Fitting an antibody to a bacterial phosphatase domain

A surface that mixes acidic, basic and nonpolar side chains poses an awkward chemical problem. Covering the nonpolar groups is favorable, but stripping water from the neighboring charges is costly unless the binder supplies new partners for them. Here an antibody Fv faces such a surface, much of it made of loops, on a bacterial phosphotyrosine protein phosphatase I domain-containing protein. All structures and binding outcomes below come from computation, not from measurement.

Target sequence: MKVLFVCTANKLRSPTAEDVFKDYPGVKAVSAGTDAEAPRPLTKELVASADLIFAMEPHHRDRIRKKYKQRPADARIITLHIPDEYERGDPALVALLKEKVEPRLVGSSTIP

Starting Fv: VH: QITLKESGPTLVKPTQTLTLTCTFSGFSLNIDGIGVSWIRQPPGKALEWLASIMSDDAKVYNPSLKSRLTVTKDTSKNQVVLTMTNMDPVDTATYYCARETIIGLDYWGQGTLVTVSS VL: DIQMTQSPSSLSTSVGDRVTITCRASQDISKYLAWYQQKPGKAPKLLIYDASKLQSGVASRFSGSGSGTDFTFTISSLQPEDVATYFCQQNNTDPLTFGQGTKLEIK

Structure prediction before any mutation:
Amino acid sequence: MKVLFVCTANKLRSPTAEDVFKDYPGVKAVSAGTDAEAPRPLTKELVASADLIFAMEPHHRDRIRKKYKQRPADARIITLHIPDEYERGDPALVALLKEKVEPRLVGSSTIP
Amino acid sequence: QITLKESGPTLVKPTQTLTLTCTFSGFSLNIDGIGVSWIRQPPGKALEWLASIMSDDAKVYNPSLKSRLTVTKDTSKNQVVLTMTNMDPVDTATYYCARETIIGLDYWGQGTLVTVSS
Amino acid sequence: DIQMTQSPSSLSTSVGDRVTITCRASQDISKYLAWYQQKPGKAPKLLIYDASKLQSGVASRFSGSGSGTDFTFTISSLQPEDVATYFCQQNNTDPLTFGQGTKLEIK
């Protein structure tokens, strides 16, 4: 399962998410930024091939919907609402990512 | 525990606007990745997806009907509303609302038959 | 738009028989296929999601397989209460689309 994490710069939030989930069983974690100068800029290939997309904020999701016609159904593009307030690898960010992301990786039994 | 119920008129005249309300319980649209979808089924025919609205207010419409459809939500009332303009006899169908998640349409309302005739 | 084509359109078999229904997508939908059962006058019921995963509360005689474009739904031993119309539906990309349905009857 290919999981794509998206923030603006791809320096803090989305790389932390990639690091946290890179060894999660059955998951291939990748991160990208909406900024053209990001270490990994978002591309149509990354969006089209993703099984799940986690956007850090609503404006990242809106950018994906506006720019990429070939994308997952809206139910598989999930906004995490994690603000740009964390350094890379911050333990508080790691805990928040696990809380918000893991329930979406294990299927219907964890949907509230 | 999770339930959805469609409400609105059962008879509509051609050219009129249909407004249907989906009232649900057992879940909230405050939870990301959850939405409500509208689906219709003409008598004896296949299911046709009309529209979805997600918890973050993202809306998507069936392209063949997009100009006639509007979907809105009221999260505090646990309601989703579908409006379909310029009704025609061919729009006679049972209209369903359903909860949409990453697994699909996991809970459905009982449906409401809407007949369009003069 | 992704077209979903089911086969057969109708099927008549005996109690205890193995039933197989196929669904073909017009393009790759990965594993994002669901199967629904609809009894006359009732709403569809989700049976299978992600091509092969059984929804909670669904009998184990129902199963699904496939990925990409070709998918199969199986009832291992048909029961009288399984008389219904069965639909596949893709949720890989919007717009969500359904197969035309397979009407299952007991002869």

Binder residues carry the label VH or VL, and unlabeled residues belong to the target. Numbering runs sequentially along each chain and follows no antibody scheme.

In the starting model, VL Y32 meets D51 and R76, while the third VL loop lies along the target loop from R71 to R76. VH D56 forms a salt bridge with R61, VH D32 hydrogen-bonds to H81 and R104, and the third VH loop reaches A75, R76 and the target's C-terminal tail. Each mutant is built on the running best, initially this design, and compared with it.

The binder first receives VL D94Y, and its predicted affinity decreases sharply. The aspartate rests on A73 and hydrogen-bonds to the backbone of D74, despite their like charges. Tyrosine keeps these contacts, removes the repulsion and adds packing against D74. Elsewhere, VH D56 loses its hydrogen bond to T79 and VH E100 leaves A75. The bulky ring may shift the fit, although the local contacts do not explain so large a loss.

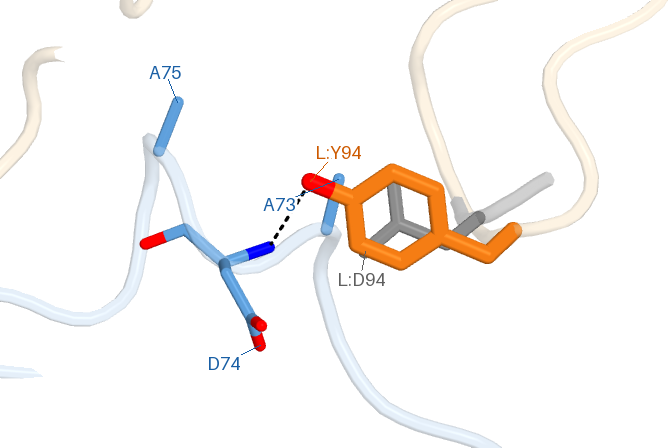
VL D94Y beside A73, D74 and A75, with the old side chain gray, the new one orange and target residues blue. In every panel, a dashed line is a polar contact in that particular model; a bond that most other predictions lack is treated as absent in the text.

With VH M54A + VL T93V, computed affinity holds about steady. Alanine gives up the methionine's contact with A75, and valine lacks the hydroxyl for the threonine's hydrogen bond to the R71 backbone. New contacts, VH I34 with I111 and VH V60 with D74, may compensate. Neither mutation is kept.

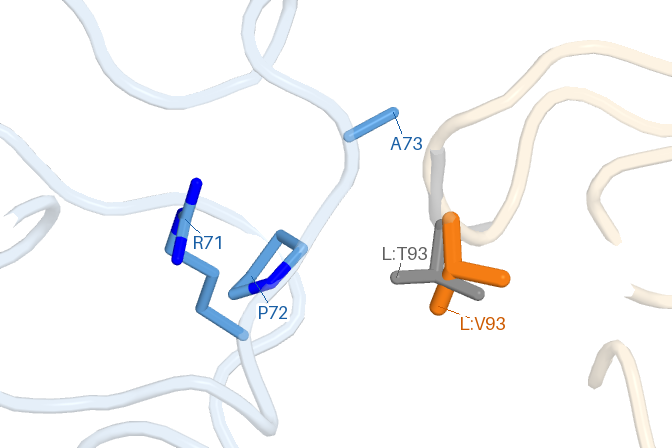
VL T93V beside R71, P72 and A73.

The VL Y32H mutant gains predicted affinity and becomes the running best. Like tyrosine, histidine lies against D51 and R76 and hydrogen-bonds to D51, but it also bonds to R76. Its smaller ring can both donate and accept hydrogen bonds, which plausibly suits a place between an acid and a base. The neighbors adjust: VL N92 loses its bonds to R76, while VH I102 gains a backbone hydrogen bond to that residue and touches L52. Farther away, VL Y49 reaches S108.

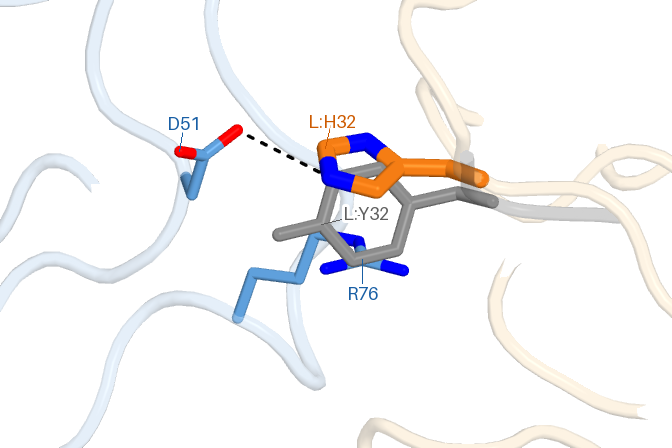
VL Y32H beside D51 and R76.

Under VH I103E + VL D94E, the interface is expected to weaken, and the pair is dropped. Glutamate at VH 103 keeps touching S108 and bonds to its backbone, but gives up the isoleucine's contact with I111. The longer acid at VL 94 makes the same contacts as before. Placing a charge where nonpolar groups met is a likely cost, though neither mutation is tested alone.

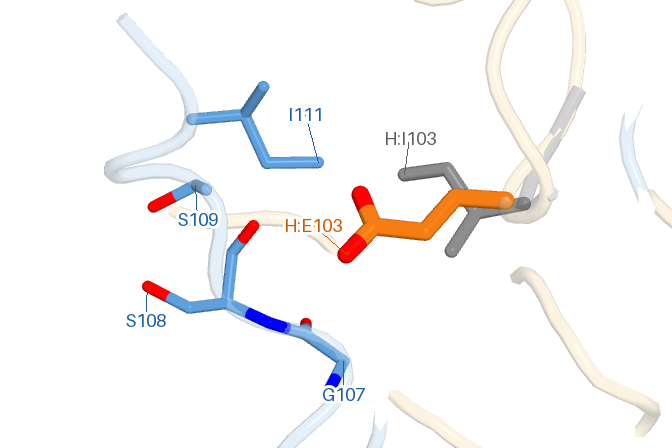
VH I103E beside G107, S108, S109 and I111.

Following VH I31L + VL T93D, the Fv is predicted to bind less tightly, so the running best stands. Leucine touches P112 as isoleucine does, and aspartate, like threonine in this background, only grazes R71 and A73. VL Y49 loses its contact with G107 and its bond to the S108 backbone, but the mutated positions offer no clear explanation.

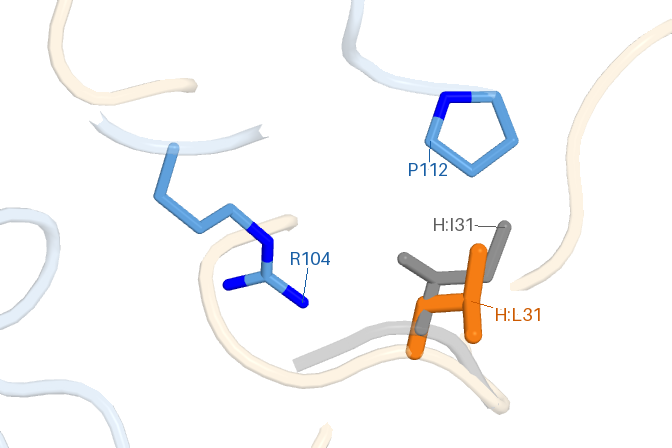
VH I31L beside R104 and P112.

Modelled engagement of the target by VH I102T + VL H32Y wanes greatly, and the mutant is discarded. Restoring tyrosine removes the histidine's bond to R76. Threonine still touches R76 but lacks the isoleucine's backbone bond there and its contact with L52, and VL Y49 leaves the tail. The contacts that came with histidine are thus undone, and threonine may add a cost of its own.

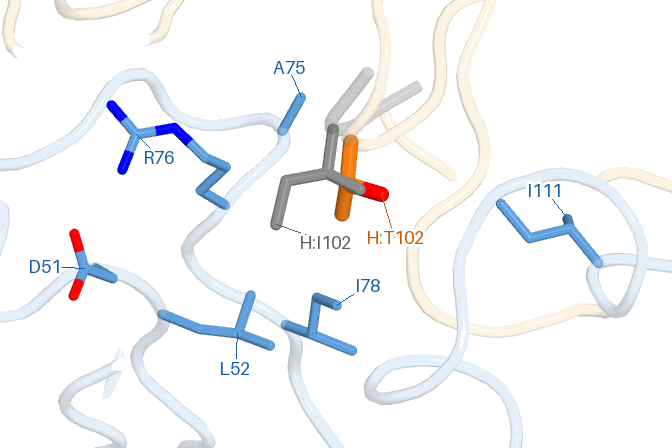
VH I102T among D51, L52, A75, R76, I78 and I111.

The VH R99S + VH T101I mutant has greatly decreased predicted affinity and is set aside. In the running best, the arginine skims I111 and P112, and the threonine rests on I111. The mutant yields no reliable bound structure, so its contacts cannot tell us whether the lost charge or the added bulk matters.

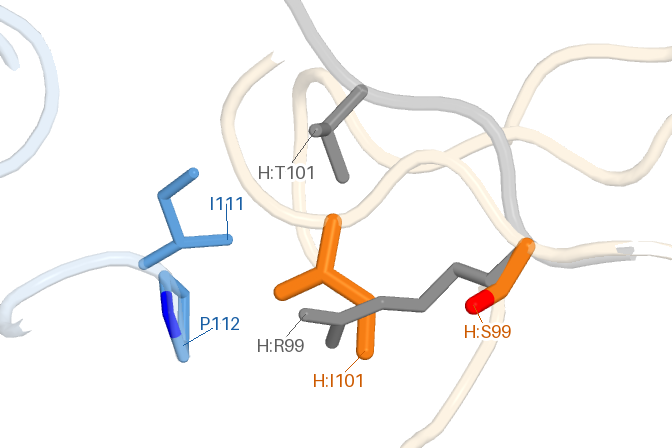
VH R99S + VH T101I laid onto the earlier design's pose, beside I111 and P112.

When the binder is modified by VH I31L + VL T93M, its computed affinity stays about level. Methionine reaches Q70, which the shorter threonine does not, while leucine this time has no lasting contact with P112. VH I102 trades L52 for R104, and S108 loses some of its contacts. Gains and losses may roughly cancel, and the running best is unchanged.

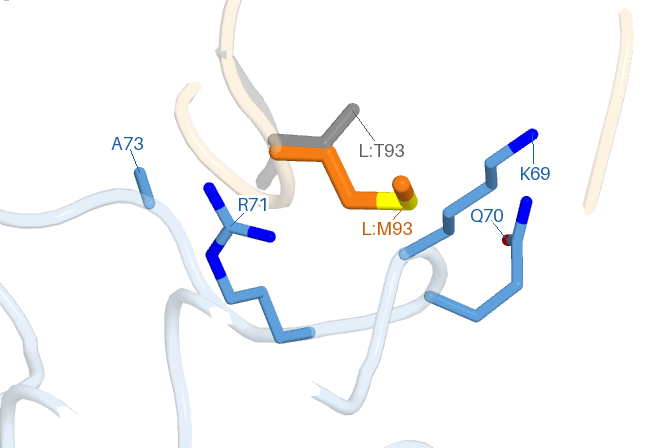
VL T93M beside K69, Q70, R71 and A73.

With VH I102S + VL N91Y, the binder gains predicted affinity, and both mutations are carried forward. Tyrosine keeps the backbone hydrogen bond to R76 and replaces the asparagine's side-chain bond with packing. Serine stays against R76 but gives up L52 and the isoleucine's backbone bond. R76 also loses a salt bridge to VL D50 and regains a backbone bond with VL N92. Across the interface, VH D32 exchanges its H81 bond for a salt bridge with K100, and VH D56 bonds to T79 again. Aromatic rings pack well against arginine, which may explain the gain, but the credit belongs to the pair.

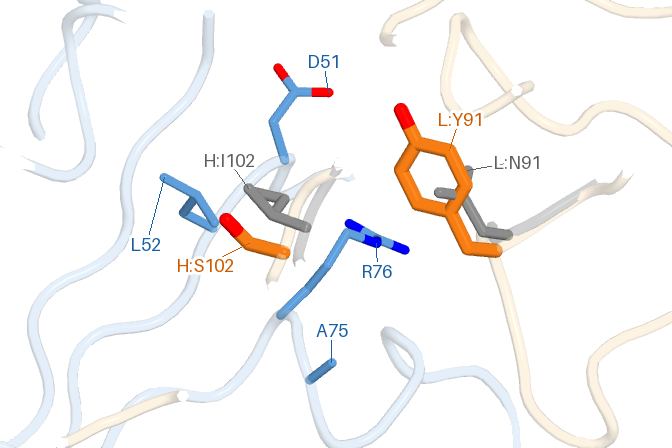
VH I102S + VL N91Y beside D51, L52, A75 and R76.

Engagement by VL H32Y + VL Y91N falls steeply in the model, and these reversions are rejected. Tyrosine at VL 32 again lacks the hydrogen bond to R76, and asparagine at VL 91 keeps the backbone bond without the packing. VH also loses polar links to K100, T79 and R65. Since VH S102 remains, the serine alone appears unable to sustain the improvement.

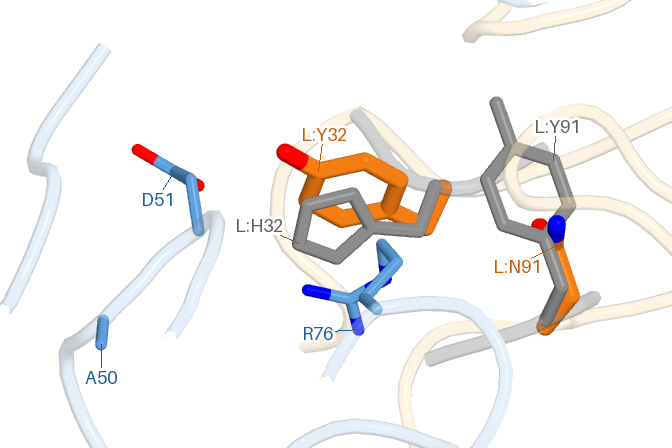
VL H32Y + VL Y91N beside A50, D51 and R76.

Following VH M54I + VH T101W, the binder is expected to hold the target less tightly, and neither mutation is retained. Isoleucine preserves the methionine's contact with A75. Tryptophan abandons the threonine's partner, I111, to spread over R104, S108 and S109 and bond to the G107 backbone. Meanwhile VH I103 also loses I111, and VH R99 loses its bond to the P112 backbone. The broader contact may not repay the loosened hold on the end of the tail.

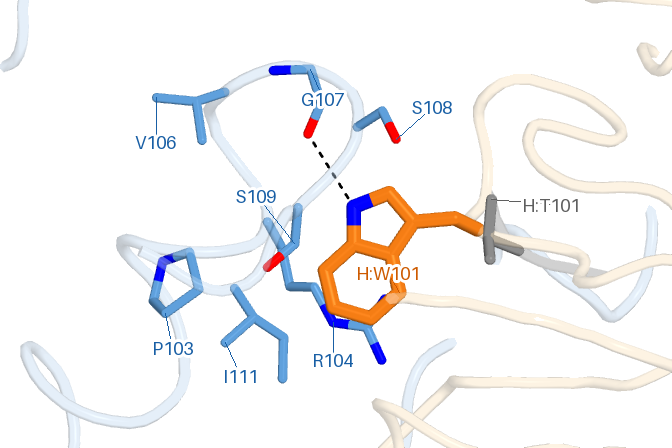
VH T101W beside R104, G107, S108, S109 and I111.

Under VH G33Y + VL D94L, the predicted interface becomes far weaker, and the running best stands. The glycine lies just within reach of A75, I78 and R104, where a ring may not fit, and leucine replaces the aspartate that bonds to the D74 backbone. Either change could be harmful, but the modelled complex is too uncertain to show new contacts.

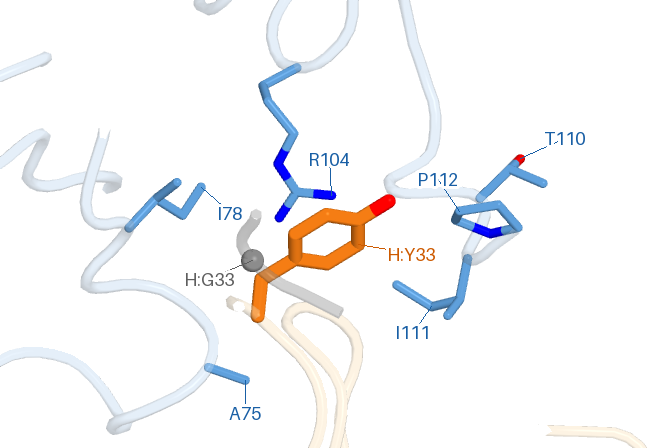
VH G33Y with A75, I78, R104 and the tail from T110 to P112.

The VH D32F mutant shows decreased computed affinity and is not kept. Phenylalanine retains the backbone hydrogen bond to R104 and lies against H81 and K100, but cannot form the aspartate's salt bridge with K100. VH I103 and VL Y49 also lose contacts with the tail. Although VL K31 gains a salt bridge to D51, the result suggests that an acid serves this basic patch better than a ring does.

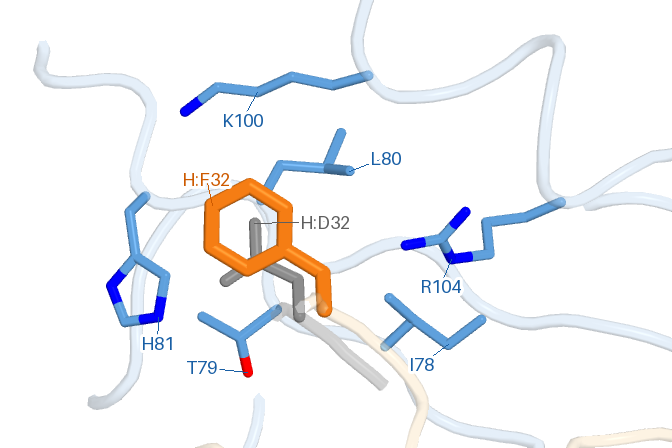
VH D32F beside L80, H81, K100 and R104.

With VH I34F + VL Y91W, predicted affinity falls a long way, and the pair is dropped. Beforehand, the isoleucine only brushes I111 and the tyrosine sits against R76. Both replacements are larger, so crowding is possible, but no trustworthy bound arrangement emerges to confirm it.

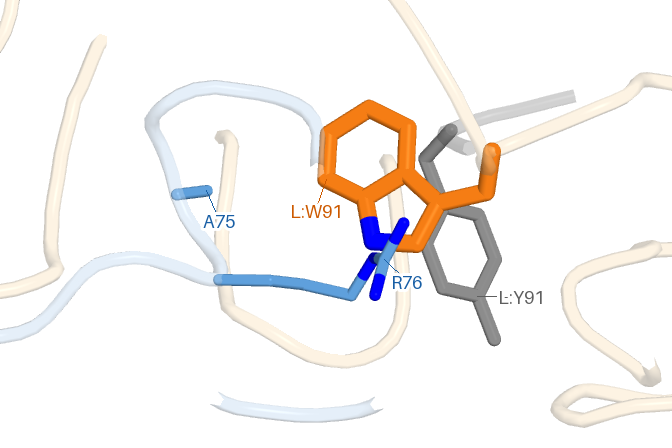
VL Y91W with A75 and R76.

Following VH V60S + VH E100I, the binder gains predicted affinity and becomes the running best. Serine, like valine, scarcely reaches D74, and isoleucine rests on A75 as glutamate does. VH M54 now touches D74 and VH A58 touches R61, while R76 loses its contact with VH S102 and its hydrogen bond to VL H32. A nonpolar side chain is probably cheaper to bury against alanine than a carboxylate is, although the serine's share is unknown.

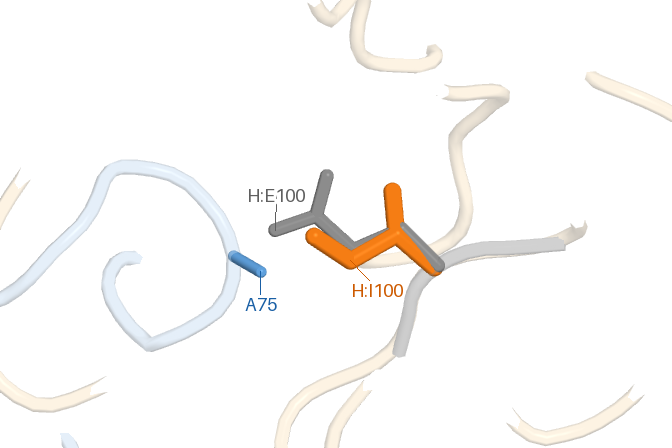
VH E100I beside A75.

This mutant is the best overall, with a confidently modelled interface and predicted binding far better than at the start. It carries VH V60S + VH E100I + VH I102S + VL Y32H + VL N91Y.

Final Fv: VH: QITLKESGPTLVKPTQTLTLTCTFSGFSLNIDGIGVSWIRQPPGKALEWLASIMSDDAKSYNPSLKSRLTVTKDTSKNQVVLTMTNMDPVDTATYYCARITSIGLDYWGQGTLVTVSS VL: DIQMTQSPSSLSTSVGDRVTITCRASQDISKHLAWYQQKPGKAPKLLIYDASKLQSGVASRFSGSGSGTDFTFTISSLQPEDVATYFCQQYNTDPLTFGQGTKLEIK

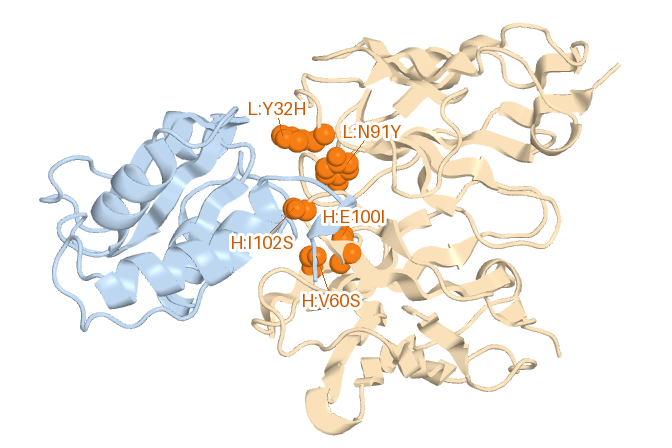
The final complex, with the target pale blue, the binder pale orange and side chains that differ from the start as orange spheres.

For this target, the predictions favor a binder that surrounds R76, with histidine at VL 32 also bonding to D51, tyrosine at VL 91 packing against the arginine, and VL N92 supplying hydrogen bonds. They favor isoleucine at VH 100 against A75. The tyrosine is supported only in company with serine at VH 102, and the isoleucine only with serine at VH 60. Acids at VH 32 and VH 56 pair with K100 and R61, while VH R99, VH T101, VH I103 and VL Y49 hold the tail.

The predictions disfavor replacing the aspartates at VH 32 and VL 94 with aromatic rings, even though the latter sits near a like charge. On the weaker evidence of paired mutations, they also disfavor an acid at VH 103, loss of the arginine at VH 99, tryptophan at VL 91 and added bulk at VH 33, VH 34 or VH 101.